User: The target is a MarR family winged helix-turn-helix transcriptional regulator from Oligoflexus: MKTMTEARSSHCHSILNSFRRLVSTLHVASRQAEKQLGMSTAQLFALQKLQDGRKRSLNELALLTHTHQSSLSVVVRKLVDKGMIQSSPAPEDSRRLLLHLTAKGRRVLEKASTSVPDRLLEALAAMKPRDQMELDRLLSELLERAAMGDMKVELFFEYDENKNKEERHEQRG

The starting minibinder is: SNADRLLAGMVPALLPMAAAQFYLYWPDPADDDDEDIRKARKRAYKLFDEAEDEFNELFDELEAQ

A model of the two together, with the target as the first chain:
């Protein structure tokens, strides 16, 4: 009885450890981007969405990065200041700005390590199709049972938001 | 049980890791002009490391049983 109970418990914590390892992999990638390129993950992701050479509006880029336009505009301004993205007026409406990579931005992307999304996609593609389908089913069931299928995810800047807000408000000049 | 206690502690440790990493997603690490951002990044790295250490301690203790 105890052995069977502990076997069930070890599978649960092993699965939780797998989730930890995914988050830790993202963290390691963020540290590497900071150390090697002086860039945040948001900056790299935004550059990657311009990699195909298409010019995109801020709103289109925000949709592609799944972020609010106001948050992304800060990221884009930094990338423009770094000379990695350039804006130009749209031919049909000069009030509409379009974003595209500069030569410098493209070179930075070439130096970036293989991203966590790319490594994860390669690993998934290497799994047998039957195993991919079963993994998808099990993860979906877990999220359904945890009631996460109905959750809105508004996580960016949610951590410690009140402290950041208070610190800005206390700047009296 | 002791195993249930350890397992229940692992979820709360995972949440600060995820929150810290989602915060670290945004700020420009080269931005030296904003002291508040620099301090918040340092706190987020510390929170991540502390939460991961807590998770690993619980995981290692559970594995030893």
């Amino acid at each position: 009885m105890k052995t069977m109970t502990e076997a069930r418990s070890s599978h649960c914590h092993s699965i939780l450890n797998s989730f930890r390892r995914l988050v830790s992999t993202l963290h390691v990638a963020s540290r590497q981007a900071e150390k090697q390129l002086g860039m945040s993950t948001a900056q790299l992701f935004a550059l990657q969405k311009l990699q195909d050479g298409r010019k995109r509006s801020l709103n289109e880029l925000a949709l592609l990065t799944h972020t609010h336009q106001s948050s992304l505009s800060v990221v884009v301004r930094k990338l423009v200041d770094k000379g990695m993205i350039q804006s130009s007026p749209a031919p049909e409406d000069s009030r509409r700005l379009l974003l595209h990579l500069t030569a410098k931005g493209r070179r930075v992307l070439e130096k970036a390590s293989t991203s966590v999304p790319d490594r994860l996609l390669e690993a998934l593609a290497a799994m047998k199709p039957r195993d991919q389908m079963e993994l998808d089913r099990l993860l979906s069931e877990l999220l359904e049972r945890a009631a996460m299928g109905d959750m809105k995810v508004e996580l960016f800047f949610e951590y410690d938001e009140n402290k950041n807000k208070e610190e800005r408000h206390e700047q009296r000049g | 049980s002791n195993a249930d206690r350890l397992l229940a502690g692992m979820v709360p440790a995972l949440l600060p890791m995820a929150a810290a990493q989602f915060y670290l997603y945004w700020p420009d690490p080269a931005d030296d002009d904003d002291e508040d951002i620099r301090k918040a990044r340092k706190r987020a790295y510390k929170l991540f490391d502390e939460a991961e250490d807590e998770f690993n301690e619980l995981f290692d203790e559970l594995e030893a049983q």

Where do they meet?

Expert: Binder helices 1 and 3 lie along the target helix spanning Cys12 to Glu34. The binder's Tyr25 and Trp26 reach target Ala42, and the acidic stretch after them meets target Lys78 and Lys82. All structures and effects on binding are computed, not measured.

User: With this binder as the baseline, what do Met10 to Gln and Phe22 to Ser do?

Expert: The modelled interaction gets weaker. In helix 1, Met10 rests against target His13 and Leu16, while Phe22 grazes target Leu155 and Phe156. Both become polar, but the candidate has no reliable pose to explain the loss.

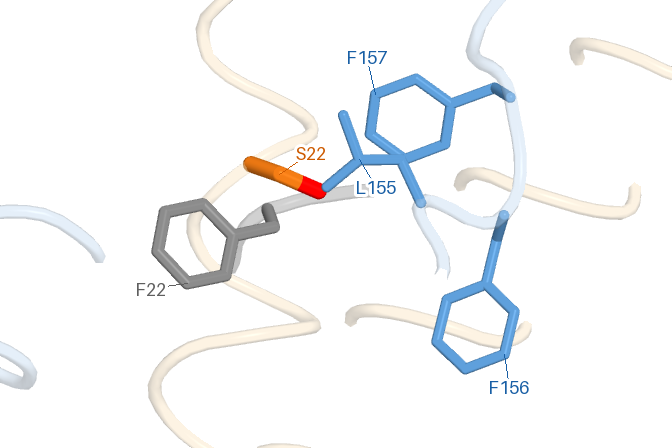
Phe22 to Ser, with the old side chain gray, the new one orange, and target Leu155, Phe156 and Phe157 blue. Throughout, dashed lines are the polar contacts of just the one model drawn; a bond that most other predictions lack is treated as absent in the text.

User: Gln21 to Arg with Phe22 to Tyr?

Expert: This scores far below the baseline. Gln21, in helix 1, hydrogen-bonds to target His27 and Ser30. A longer, charged arginine may not fit there, though the new arrangement is uncertain.

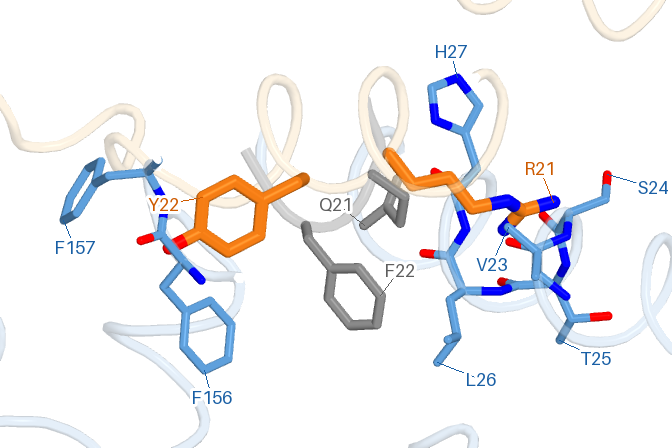
Gln21 to Arg and Phe22 to Tyr, overlaid on the baseline pose near target Leu26, His27 and Phe156.

User: What about Gln21 to Asn, Tyr25 to Leu and Pro29 to Thr?

Expert: They are predicted to impair binding severely, leaving no dependable pose. Gln21's hydrogen bonds are at risk, as are Tyr25's packing against target Thr41 and Ala42 and Pro29's against the target's Gly38 to Ser40 loop.

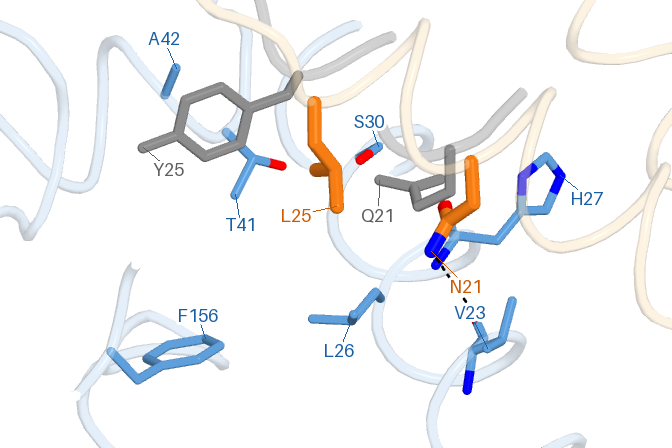
Gln21 to Asn and Tyr25 to Leu near target His27, Ser30, Thr41 and Ala42.

User: Met10 to Gln, Asp36 to Glu and Glu54 to Thr?

Expert: The predicted effect is strongly negative. Positions 36 and 54, in binder helix 3, have no stable target contacts, and the candidate cannot be placed confidently, so the cause is unclear.

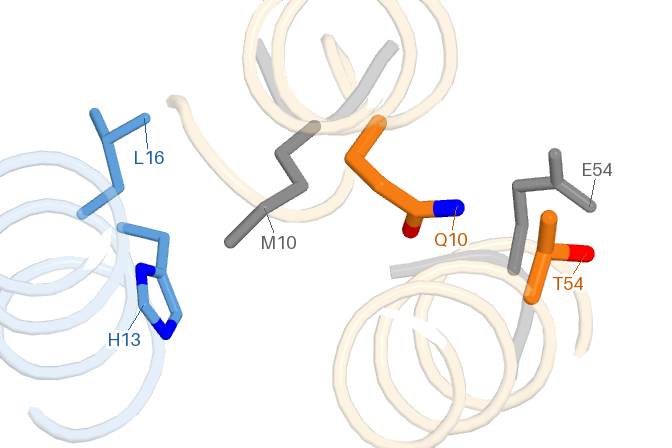
Met10 to Gln and Glu54 to Thr, overlaid on the baseline pose with target His13 and Leu16.

User: Ala3 to Asn with Tyr25 to His?

Expert: The pair is expected to reduce affinity greatly. No trustworthy pose emerges, but Ala3 has no lasting contact, which suggests that the smaller ring beside target Thr41 and Ala42 is the problem.

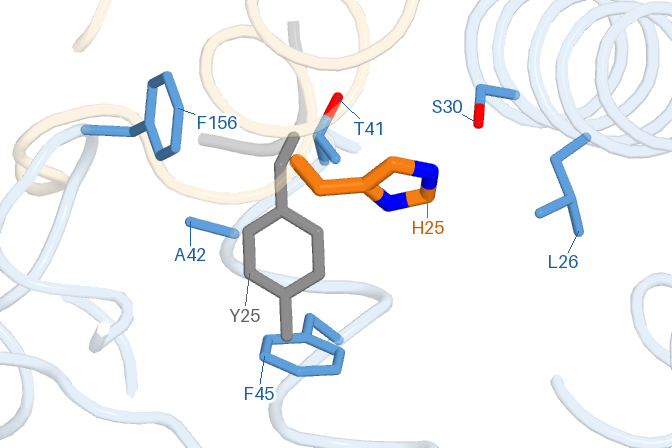
Tyr25 to His near target Thr41, Ala42 and Phe45.

User: How about Met10 to Gln, Pro27 to Val and Leu62 to Phe?

Expert: The modelled interaction gets stronger, and this becomes the baseline. In helix 3, Phe62 keeps leucine's contact with target His13 and also reaches target Ser9 and Ser10. Gln10 only brushes methionine's former partners, and loop residue Val27, like proline, skims target Ser40. No mutation can be credited alone.

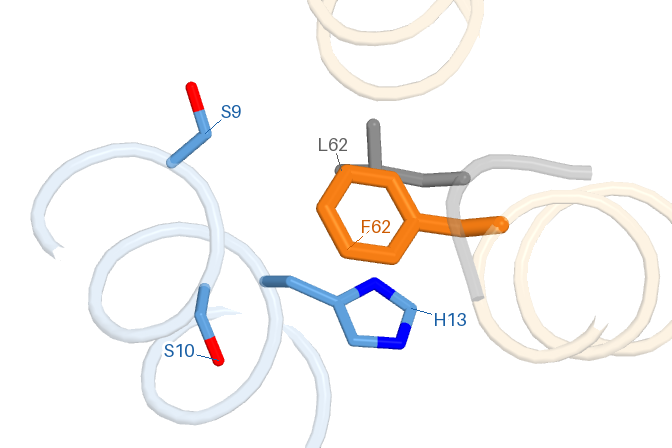
Leu62 to Phe beside target Ser9, Ser10 and His13.

User: Asp28 to Glu with Arg43 to Gln?

Expert: This scores far below the new baseline. Loop residue Asp28 forms salt bridges with target Lys78 and Lys82. Glutamate keeps only the latter, and binder Asp31 also loses its bridge to Lys78, so the extra length may upset the charge pairing. Binder position 43 gives up only a faint contact.

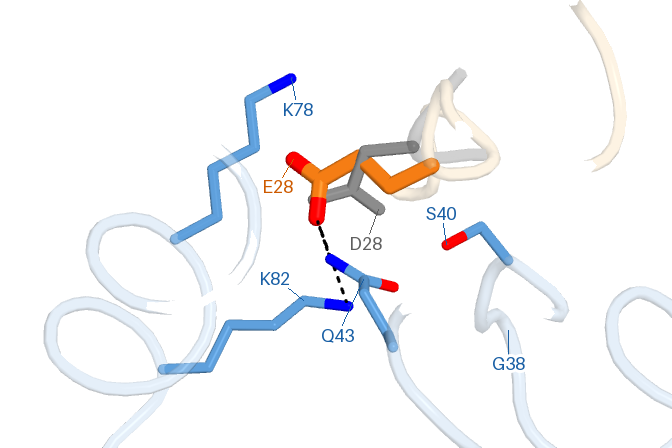
Asp28 to Glu near target Gln43, Lys78 and Lys82.

User: Tyr25 to Gln and Trp26 to Arg?

Expert: The modelled interaction gets much weaker, with no clear pose. Trp26 normally nestles against target Ala42, Thr67, Ser71, Val75 and Phe157, an uncharged surface that probably suits a broad ring better than arginine. Tyr25's ring disappears too.

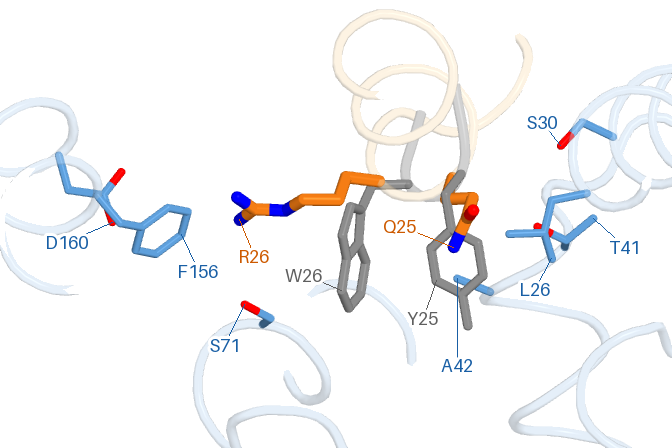
Trp26 to Arg and Tyr25 to Gln near target Thr41, Ala42 and Ser71.

User: What happens with Leu14 to Ile, Tyr25 to Glu and Glu52 to Asn?

Expert: They are expected to reduce affinity sharply. Besides replacing Tyr25, they reshape Leu14, which touches target Phe19 and Arg20, and remove the charge pairing Glu52 with that arginine. The resulting geometry is uncertain.

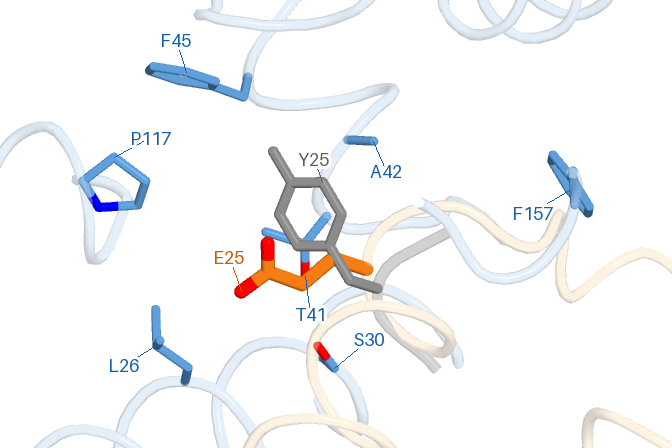
Tyr25 to Glu near target Thr41, Ala42 and Phe157.

User: Phe48 to Ala with Phe62 to Tyr?

Expert: The predicted effect is large and negative. In helix 3, Phe48 covers target Val23, Ser24 and His27, whereas alanine reaches only His27. Tyr62 trades packing against target Ser9 and Ser10 for a hydrogen bond to Ser9's backbone. The lost packing probably outweighs that bond.

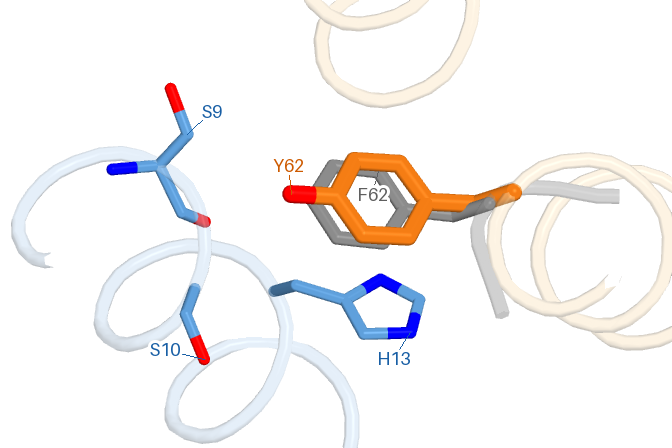
Phe62 to Tyr beside target Ser9, Ser10 and His13.

User: Pro16 to Ala and Asp36 to Glu?

Expert: They are predicted to improve binding, and both join the baseline. Neither position holds a steady target contact before or after, though binder Met17 now meets target Val23, and Tyr25 meets target Pro117. Removing proline might steady helix 1, but its effect is not isolated.

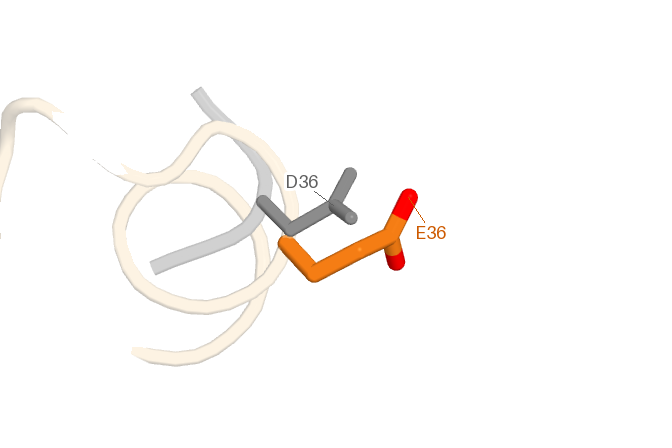
Asp36 to Glu, with no target residue close enough to draw.

User: Gln21 to Phe with Glu52 to Tyr?

Expert: This candidate scores below the baseline. Phe21 still lies against target Leu26 and His27 but loses glutamine's hydrogen bonds. Tyr52 hydrogen-bonds to target Arg20, yet sacrifices the salt bridge there and the bond to target Ser24. Ring packing seems a poor substitute.

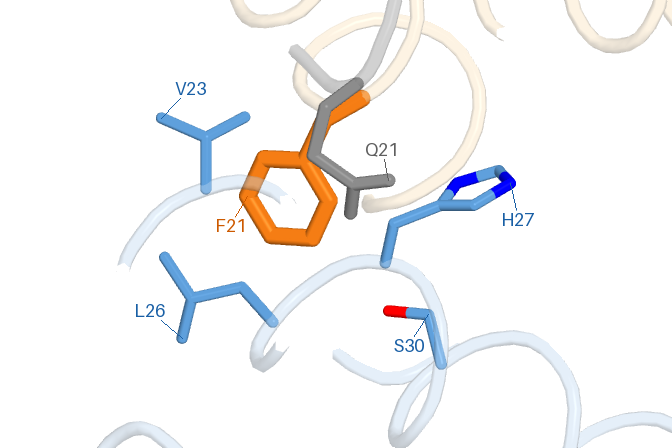
Gln21 to Phe near target Leu26, His27 and Ser30.

User: And Asp33 to Lys with Phe62 to Leu?

Expert: These are expected to enhance affinity, and both are carried forward. Position 33, in binder helix 2, has no regular target partner either way, and the restored Leu62 touches only target His13. Binder Asn56 gains a hydrogen bond to target Arg20, but other contacts vanish, so the gain has no obvious explanation.

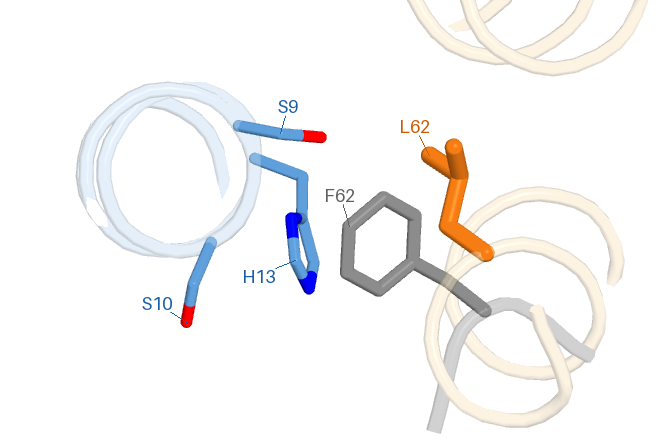
Phe62 to Leu beside target Ser9, Ser10 and His13.

User: Leu7 to Tyr and Trp26 to Val?

Expert: The modelled interaction gets far weaker. In helix 1, Tyr7 adds hydrogen bonds to the target backbone at Ser9 and His13. Val26, however, leaves tryptophan's whole patch and touches target Phe156 instead, which is probably the costly change.

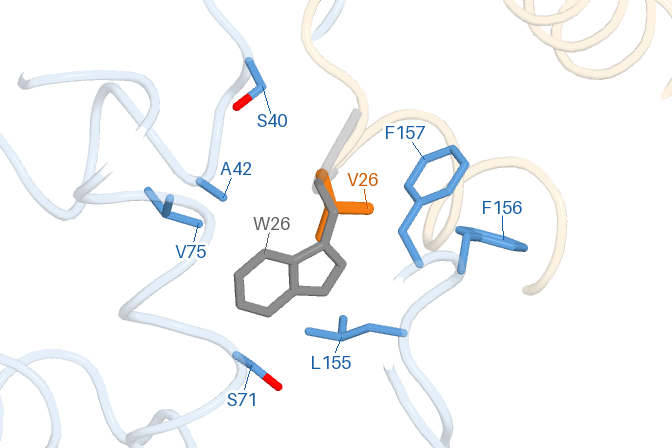
Trp26 to Val near target Ala42, Ser71, Val75 and Phe156.

User: Gln10 to Glu, Asp28 to Ser and Glu63 to Lys?

Expert: The predicted effect is negative. Ser28 lies against target Met39 and Ser40 without aspartate's salt bridges, and binder Pro29 loses its hold on that loop. Lys63 drops a hydrogen bond to target His13, while Glu10 stays peripheral.

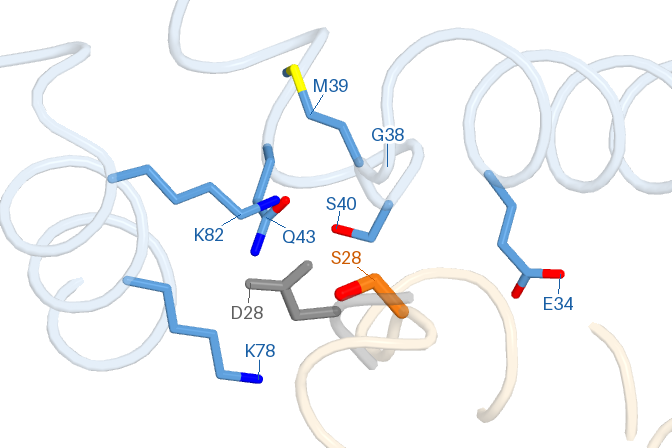
Asp28 to Ser near target Met39, Ser40, Lys78 and Lys82.

User: What about Leu7 to Gln, Asp28 to Ser and Asp31 to Ile?

Expert: They are predicted to impair binding greatly, and no convincing pose results. Both acids facing the target lysines are gone, along with the leucine against target Cys12 and His13, plausibly loosening both ends of the interface.

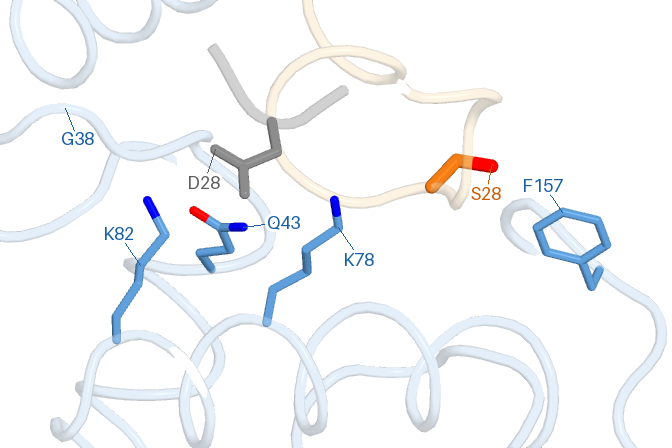
Asp28 to Ser, overlaid on the baseline pose near target Gln43, Lys78 and Lys82.

User: Gln21 to Phe, Phe48 to Met and Phe59 to Leu?

Expert: This scores below the baseline. Phe21 again forfeits hydrogen bonds to target His27 and Ser30, and Met48 misses target Val23. Leu59 retains target His13 and Asn17, making it a less likely cause.

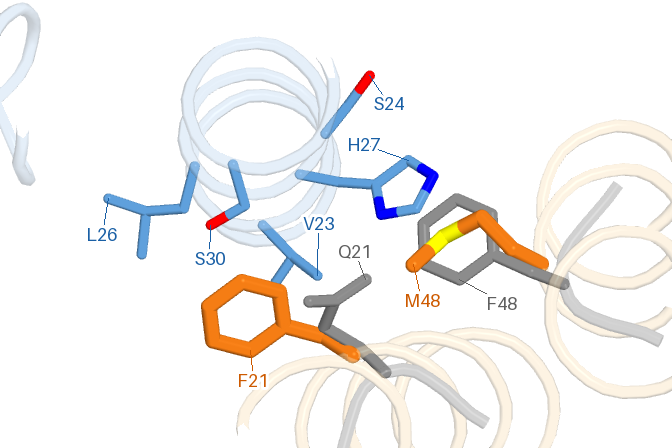
Gln21 to Phe and Phe48 to Met near target Val23, His27 and Ser30.

User: Which design comes out best?

Expert: The one carrying Met10 to Gln, Pro16 to Ala, Pro27 to Val, Asp33 to Lys and Asp36 to Glu. It scores far above the start and has a confidently predicted interface, although none of these positions is a main contact.

Its sequence is: SNADRLLAGQVPALLAMAAAQFYLYWVDPADDKDEEIRKARKRAYKLFDEAEDEFNELFDELEAQ

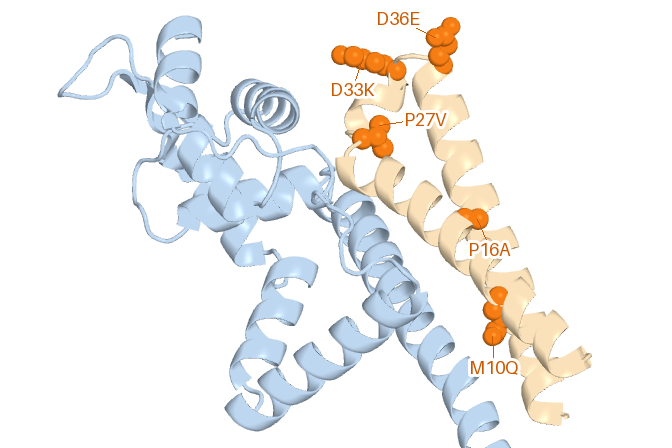
The final complex, with the target pale blue, the binder pale orange and side chains that differ from the start as orange spheres.

User: So what does this target want from a binder?

Expert: The predictions favor hydrophobic side chains along the target helix, at binder Leu7, Val11, Leu14, Met17, Phe48, Phe55 and Phe59, with leucine sufficient at 62. They also favor aromatic Tyr25 and Trp26 around target Ala42. Among polar contacts, they favor Gln21's amide facing target His27 and Ser30, Glu52 facing target Arg20, and the short acids Asp28 and Asp31 facing the target's Lys78 and Lys82 patch.

They disfavor shrinking the central rings, replacing Gln21, and lengthening or neutralizing Asp28. Because the mutations come in groups, these preferences are inferences. The predicted gains come from keeping the main contacts and varying the positions around them.